The binder covers a patch of helices and loops on a DUF2203 family protein from Chloroflexota, a surface where aromatic and other nonpolar side chains lie among charged groups and exposed backbone. The binder is a nanobody, numbered here sequentially along its chain. All structures and binding effects described below come from computation, and none has been measured.

Target sequence: MASEAKTMAVPRADVLRRLDRLIAEMSAVREELSRLEVARPPSAQVVEWAQKVNAAINDQTLSPEERMEVINSVPAPLRHAVAAECYRTNENVTFGWAATIAGVLSFEVPDLLRAHGVEPEFA

Starting nanobody: EVQLQASGGGFVQPGGSLRLSCAASGSTFDINIIGWFRQAPGKEREFVSAIQIYGSGTSYYADSVKGRFTISRDNSKNTVYLQMNSLRAEDTATYYCAPEDAPYRRNRYDYWGQGTQVTVSS

Computed backbone of the complex, before any changes:
């Protein structure tokens, strides 16, 4: 009785295993798509702003207010991308500087960097 | 090198108020955001509030303190204040001021110092 009744259970169990595999494949594709979305190179405008901001951060003759004036000149829609590019290209840009450029808190910086294809480095 | 000194703690009844001070001295070259953190015995240190000390002066708050705590700065005195109102027992902790990114800084220097004790007694 149990072995014959399980003839229908074998096809059902196979279908359930296939469903589990499909779900896993969908999750992997979703993750891959997320990585592709953050792999785009920065625009020329982002690169130009990042160069200006990096110069201001690296110039120790500037006052803190002068440096912030440069940072706050970055157009609001570009600030996250510029922060990520500055972090990628300038050793002096810490999580704190990236947060300042982007207008966020430092705990938000790792996700912000990953969204722009930049891997955060933790101490 | 910057030094940040927290002060102003004490004992207060629930519903009471306290104002903490964070005095900055030395070089603030790489610090734009000063944060308040707190740690109760047996718990991990947690973020409380932060303020940009140059530029716009934007303020940030943990959800648990929004509407009760107010952070401010007085750059003429190189000091940041945390006004704590409607205090609750769960606000009891040692409060520290530090660069906002201190949890992520590479060096092993202890930015946390002594802190200042806040005790809200039932």
């Amino acid at each position: 009785m149990a072995s014959e009744a399980k003839t229908m259970a074998v096809p059902r169990a196979d279908v359930l295993r296939r469903l589990d595999r499909l779900i896993a494949e969908m999750s992997a594709v979703r993750e891959e798509l997320s990585r592709l979305e953050v792999a785009r190179p920065p625009s020329a405008q982002v690169v130009e702003w990042a160069q200006k901001v990096n110069a201001a951060i690296n110039d120790q003759t500037l006052s803190p207010e002068e440096r912030m004036e440069v940072i706050n000149s970055v157009p609001a829609p570009l600030r996250h991308a510029v922060a990520a590019e500055c972090y990628r290209t300038n050793e002096n840009v810490t999580f704190g500087w990236a947060a300042t450029i982007a207008g966020v808190l430092s705990f938000e910086v790792p996700d912000l960097l990953r969204a722009h294809g930049v891997e955060p480095e933790f101490a | 090198e910057v030094q940040l000194q927290a002060s102003g703690g004490g004992f207060v009844q629930p519903g009471g108020s306290l104002r903490l001070s964070c005095a900055a001295s030395g070089s603030t070259f790489d610090i734009n955001i000063i944060g308040w953190f707190r740690q109760a015995p047996g718990k991990e240190r947690e973020f409380v509030s932060a303020i940009q000390i140059y530029g716009s002066g934007t303020s940030y708050y943990a959800d648990s303190v929004k509407g009760r705590f107010t952070i401010s700065r007085d750059n003429s005195k190189n000091t940041v204040y945390l006004q704590m109102n409607s205090l609750r027992a769960e606000d009891t902790a040692t409060y520290y001021c530090a660069p906002e990114d201190a949890p992520y800084r590479r060096n092993r220097y202890d930015y946390w110092g002594q802190g200042t004790q806040v005790t809200v007694s039932s």

Each step mutates the incumbent, the best design so far. Mutations always refer to the binder.

Step 1 makes D101L in CDR3, where the aspartate rests against target G96 and hydrogen-bonds to its backbone. Computed binding goes down sharply, and the variant cannot be placed reliably on the target. Leucine is similar in size but its side chain cannot hydrogen-bond, which suggests that polarity matters here.

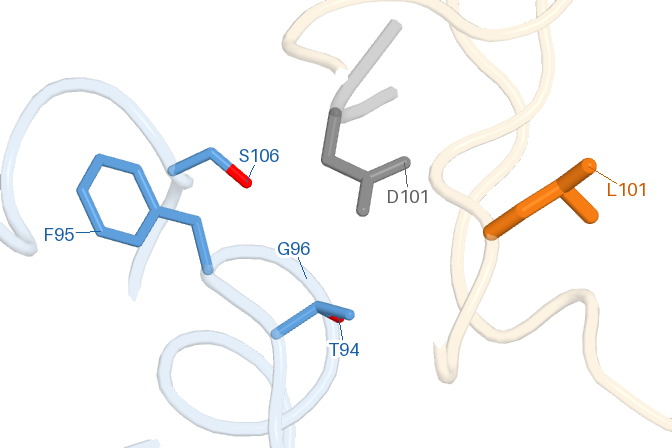
D101L laid onto the earlier design's pose, with the old side chain in gray, the new one in orange and target T94, F95, G96 and S106 in blue. Throughout, dashed lines are the polar contacts of just the one model drawn; the description keeps to bonds found in a majority of the models.

Step 2 pairs F29K in CDR1 with Y54D in CDR2. The phenylalanine lies against target Q60 and R67, and the tyrosine against target P64 and E65. The pair is expected to hurt badly, and no dependable complex emerges. Lysine near R67 and aspartate near E65 could each meet a like charge, though their effects cannot be separated.

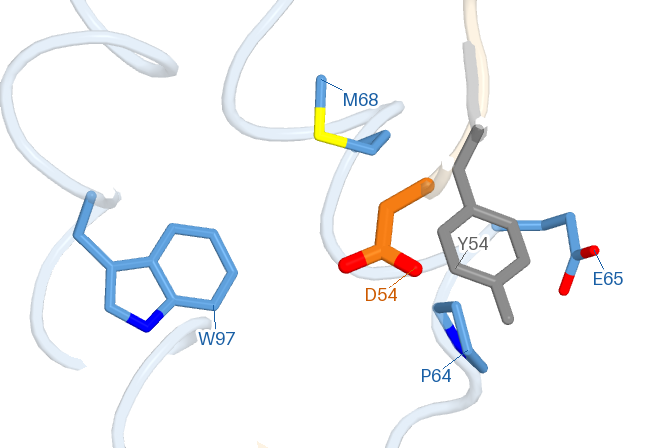
Y54D beside target P64, E65, M68 and W97.

Step 3 reverses a CDR1 charge with D30R, at a residue that only grazes target W97. The mutation is computed to be unfavorable, and the binding mode becomes uncertain. So faint an original contact does not explain the loss.

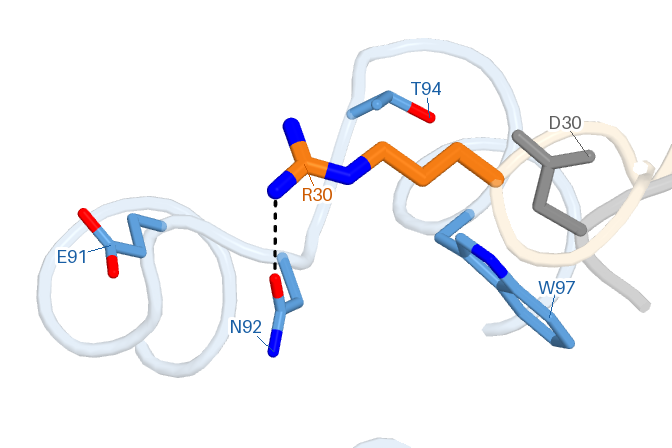
D30R near target E91, N92, T94 and W97.

Step 4 combines F29N, which removes the ring lying against target Q60 and R67, with S56D, at a CDR2 serine just within reach of target N72. Computed binding goes up, and this design becomes the incumbent. Binder N29 only brushes target P64, while D56 stays at the fringe near N72. The phenylalanine is apparently dispensable, but the contacts do not show which mutation helps or why.

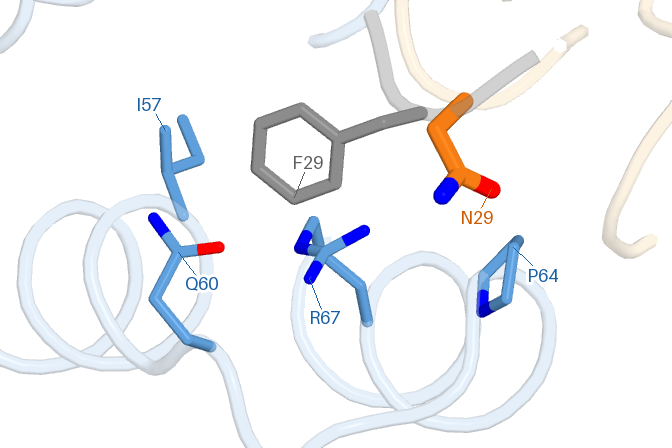
F29N with target I57, Q60, P64 and R67.

Step 5 tries Y54V, shrinking a CDR2 side chain that in the incumbent covers target P64, E65 and M68. This is expected to hurt, so the tyrosine stays. Valine still meets P64 and M68 but loses E65. The backbone hydrogen bond from binder G55 to target E65 also goes, as does the contact of binder Y60 with target V104. The ring's longer reach probably helps seat CDR2 against this helix.

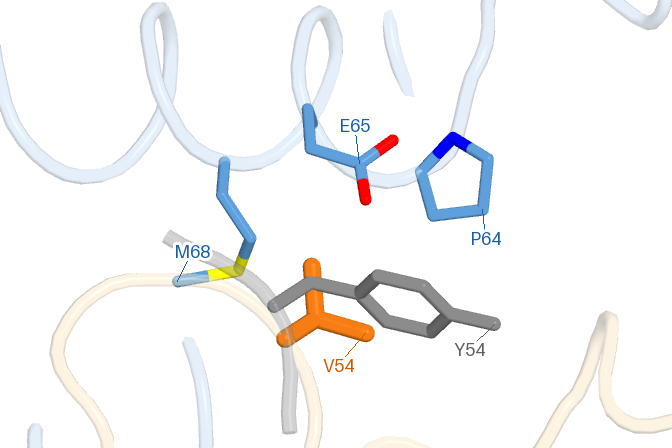
Y54V against target P64, E65 and M68.

Step 6 introduces G55I and D101Q. The CDR2 glycine bonds to target E65 through its backbone, and the aspartate sits against target G96. Together the mutations are computed to be strongly unfavorable, leaving no trustworthy placement. A branched side chain may crowd the CDR2 loop, or glutamine may be too long for the space beside G96.

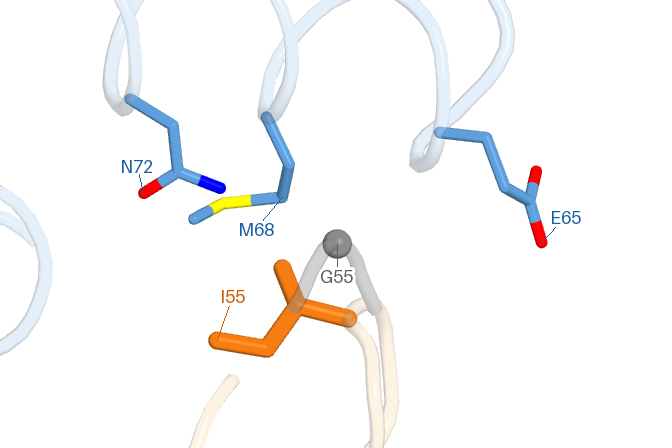
G55I near target E65, M68 and N72.

Step 7 makes N32Y in CDR1, where the asparagine contacts target W97 and T100. Computed binding goes up substantially, giving a new incumbent. The tyrosine keeps those neighbors, extends to target P64 and M68, and hydrogen-bonds to target R67. Binder N29 also settles closer against P64. The likely advantage is that the ring bridges nonpolar surfaces on separate stretches of helix while presenting a polar tip to the arginine.

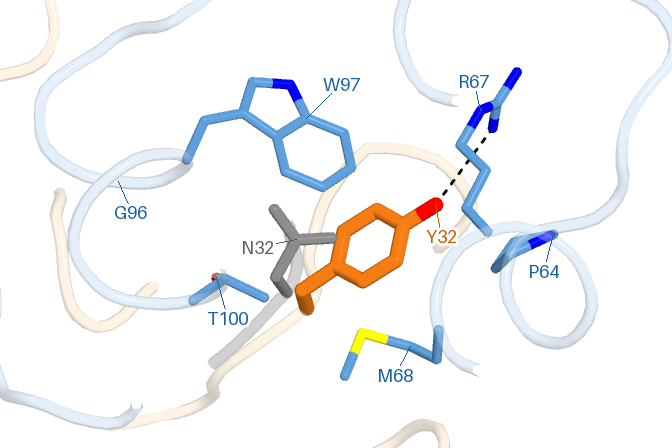
N32Y among target P64, R67, M68, W97 and T100.

Step 8 applies G55V and D101N, again at the glycine bonded to target E65 and the aspartate next to target G96. The combination is expected to hurt severely, and its position on the target is unresolved. Asparagine preserves aspartate's shape, so the lost charge, the added bulk at position 55, or both may be responsible.

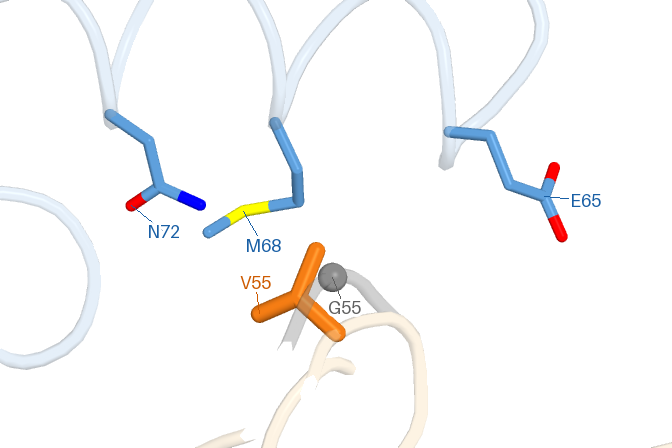
G55V alongside target E65, M68 and N72.

Step 9 restores starting residues with N29F and Y32N. Binder N29 contacts target P64, and Y32 spans target P64, M68, W97 and T100 while bonding to R67. Computed binding goes far down. N32 retreats to W97 and T100, and F29 merely skims target I57, R67 and W97. Binder D101 regains its hydrogen bond to target G96 and binder R106 meets target A123, but these do not compensate. Loss of the tyrosine bridge is the likeliest cause, given step 7.

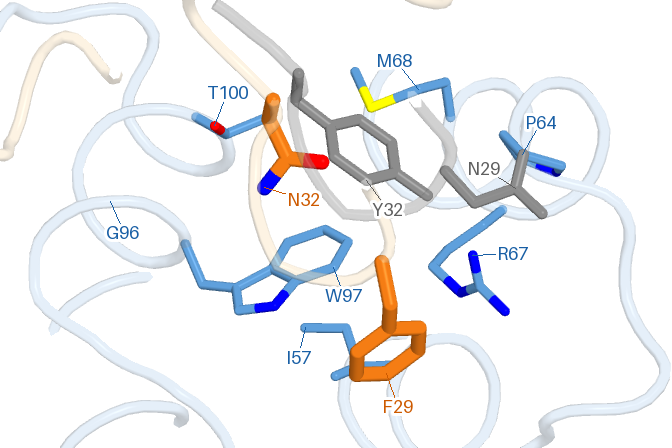
Y32N and N29F with target I57, P64, R67, M68, W97 and T100.

Step 10 joins I33V in CDR1 to Y104W in CDR3. The isoleucine lightly touches target T100 and V104, while the tyrosine lies among target F95, S106, F107 and F122. The pair is computed to be favorable, and both mutations enter the incumbent. W104 keeps the same neighbors and adds a hydrogen bond to S106. V33 remains marginal at T100, a target residue that binder Y32 no longer presses against. A broader ring with an NH donor plausibly suits this cluster of phenylalanines around a serine, although the valine may share the credit.

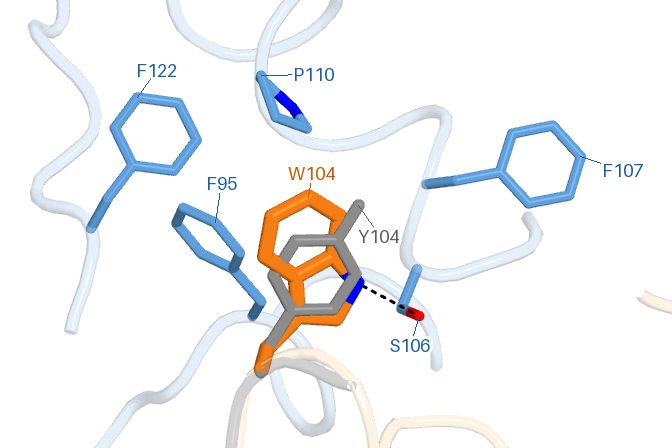
Y104W among target F95, S106, F107, P110 and F122.

Step 11 tests Y32N with E100D. The tyrosine contacts target P64, M68, W97 and R67. The CDR3 glutamate lies along target L105 and S106, hydrogen-bonding to the serine's backbone and side chain. These mutations are expected to hurt greatly. D100 keeps the serine bonds but loses L105, and N32 touches only target W97 and T100, bonding to the latter. Binder D101 recovers its bond to target G96, but binder G55 and W104 lose their hydrogen bonds and Y60 leaves target G103. The shorter side chains seem to cover too little surface, with the share due to E100D unknown.

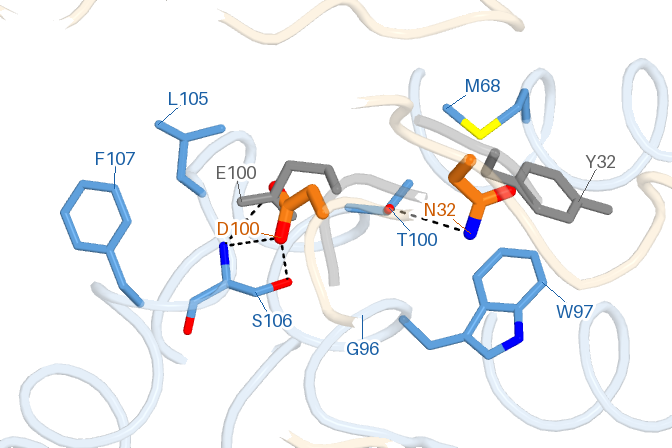
Y32N and E100D with target M68, W97, T100, L105, S106 and F107.

Step 12 changes adjacent CDR1 residues through Y32M and V33T. The tyrosine is bonded to target R67 amid P64, M68 and W97, whereas the valine hardly reaches target T100. Computed binding goes down. M32 contacts W97 and T100, T33 stays peripheral, and binder W104 loses its bond to target S106. Methionine offers nonpolar surface but neither a flat ring nor a hydroxyl, which may account for the decline, though threonine could contribute.

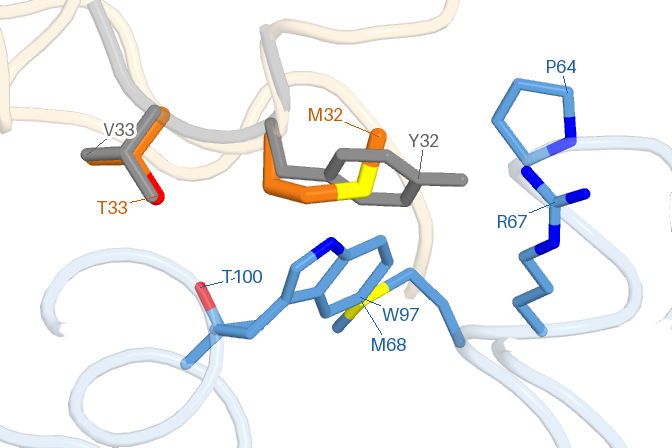
Y32M and V33T near target P64, R67, M68, W97 and T100.

Step 13 makes Y32R alone, replacing the ring that links target P64, R67 and M68 to W97. The change is computed to be highly unfavorable. Arginine contacts only target W97 and T100, and the bond between binder W104 and target S106 disappears again. Length alone seems unable to reproduce the tyrosine's fit, and a positive charge may be unwelcome near R67.

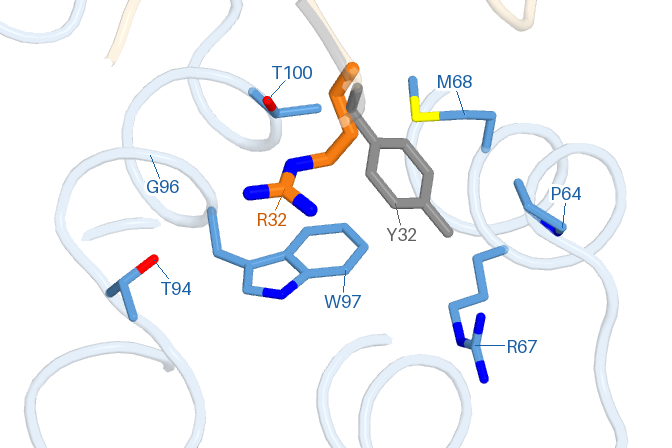
Y32R beside target P64, R67, M68, W97 and T100.

Step 14 combines Y32N and W104Y. Binder Y32 engages target P64, R67, M68 and W97, and W104 sits among target F95, F107 and F122 with a bond to S106. Computed binding goes down steeply. N32 is confined to target W97 and T100, while Y104 loses F122 and the serine hydrogen bond. Both aromatic sites appear weakened, in keeping with steps 7 and 10.

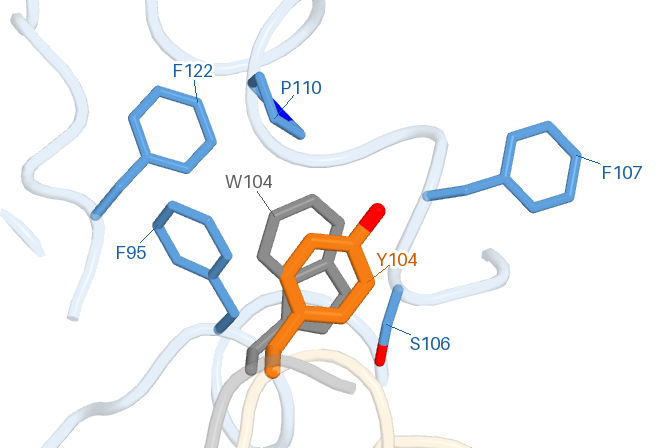
W104Y with target F95, S106, F107, P110 and F122.

Step 15 places phenylalanines in CDR1 through N29F and Y32F. The asparagine is in glancing contact with target P64, and the tyrosine meets P64, M68 and W97 and bonds to R67. The pair is expected to hurt considerably. F29 now rests on P64, but F32 retains only W97. This hints that the hydroxyl holds the ring in its bridging position, although F29 might also displace it.

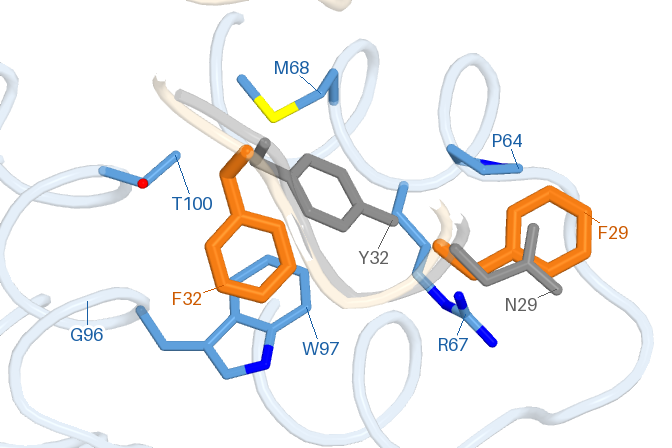
Y32F and N29F near target P64, R67, M68 and W97.

Step 16 makes G55R at the CDR2 glycine whose backbone bonds to target E65. The mutation is computed to be very unfavorable. Arginine lies against target M68 and hydrogen-bonds to target N72 and the backbone of T100, and binder Y60 gains a bond to the backbone of target G103. The E65 bond is gone, however. Accommodating a side chain here probably disturbs the loop by more than the new contacts repay.

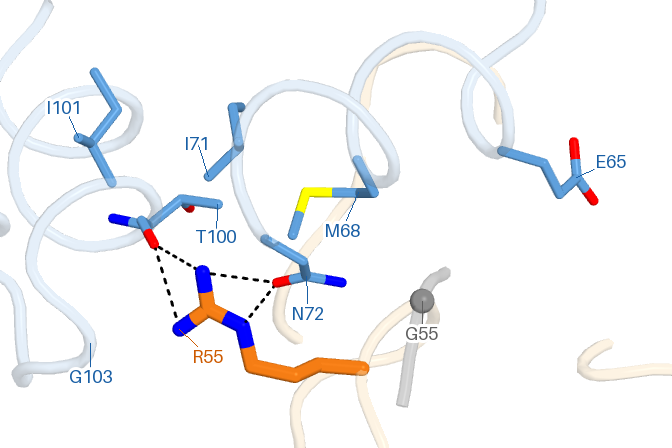
G55R among target E65, M68, N72, T100 and G103.

Step 17 introduces Q52Y in CDR2 and D101Y in CDR3. The glutamine only brushes target M68 and T100, and the aspartate rests against target G96. Computed binding goes down by a wide margin. Y52 contacts T100 and bonds to the backbones of target A99 and V104, while Y101 stays against G96. Binder Y60 trades its packing against target G103 for a backbone hydrogen bond, and binder G55 loses its bond to target E65. Either new ring may be pushing the loops out of their earlier fit.

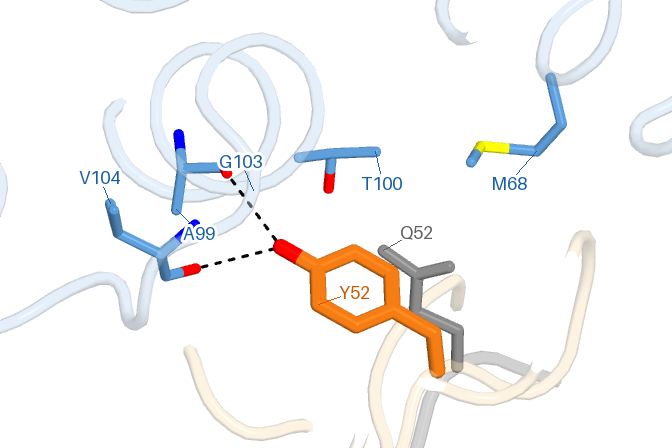
Q52Y beside target M68, A99, T100, G103 and V104.

The best design overall is the incumbent from step 10, which carries F29N, N32Y, I33V, S56D and Y104W. Its computed binding is far better than that of the start, and its interface is predicted with confidence.

Final nanobody: EVQLQASGGGFVQPGGSLRLSCAASGSTNDIYVIGWFRQAPGKEREFVSAIQIYGDGTSYYADSVKGRFTISRDNSKNTVYLQMNSLRAEDTATYYCAPEDAPWRRNRYDYWGQGTQVTVSS

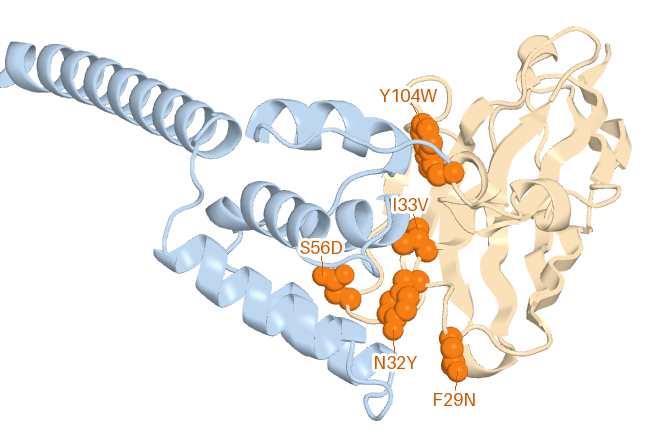
The whole final complex, with the target in pale blue, the binder in pale orange and the side chains that differ from the start as orange spheres.

Against this target, the predictions favor a binder anchored by aromatic side chains that can also hydrogen-bond. The clearest preference is tyrosine at binder position 32, bridging target P64, M68 and W97 and bonding to R67. Designs with asparagine, methionine, arginine or phenylalanine there all fare worse. At position 104, tryptophan appears to suit target F95, F107, F122 and S106, though its gain comes together with I33V.

In CDR2, the predictions favor the reach of tyrosine at 54, over target P64 and E65, and glycine at 55 for the backbone bond to E65. In CDR3, they favor aspartate at 101 beside target G96 and, less certainly, glutamate at 100 along target L105 and S106. The binder's framework rings F47 and Y60, never varied, cover the region around target L105, while position 29 needs no ring. The changes to avoid are adding bulk at 55, replacing the aspartate at 101, shortening 32 or 54, and placing arginine at 30 or 32. Extra hydrogen bonds are not expected to help when they come at the cost of the contacts that already seat the loops.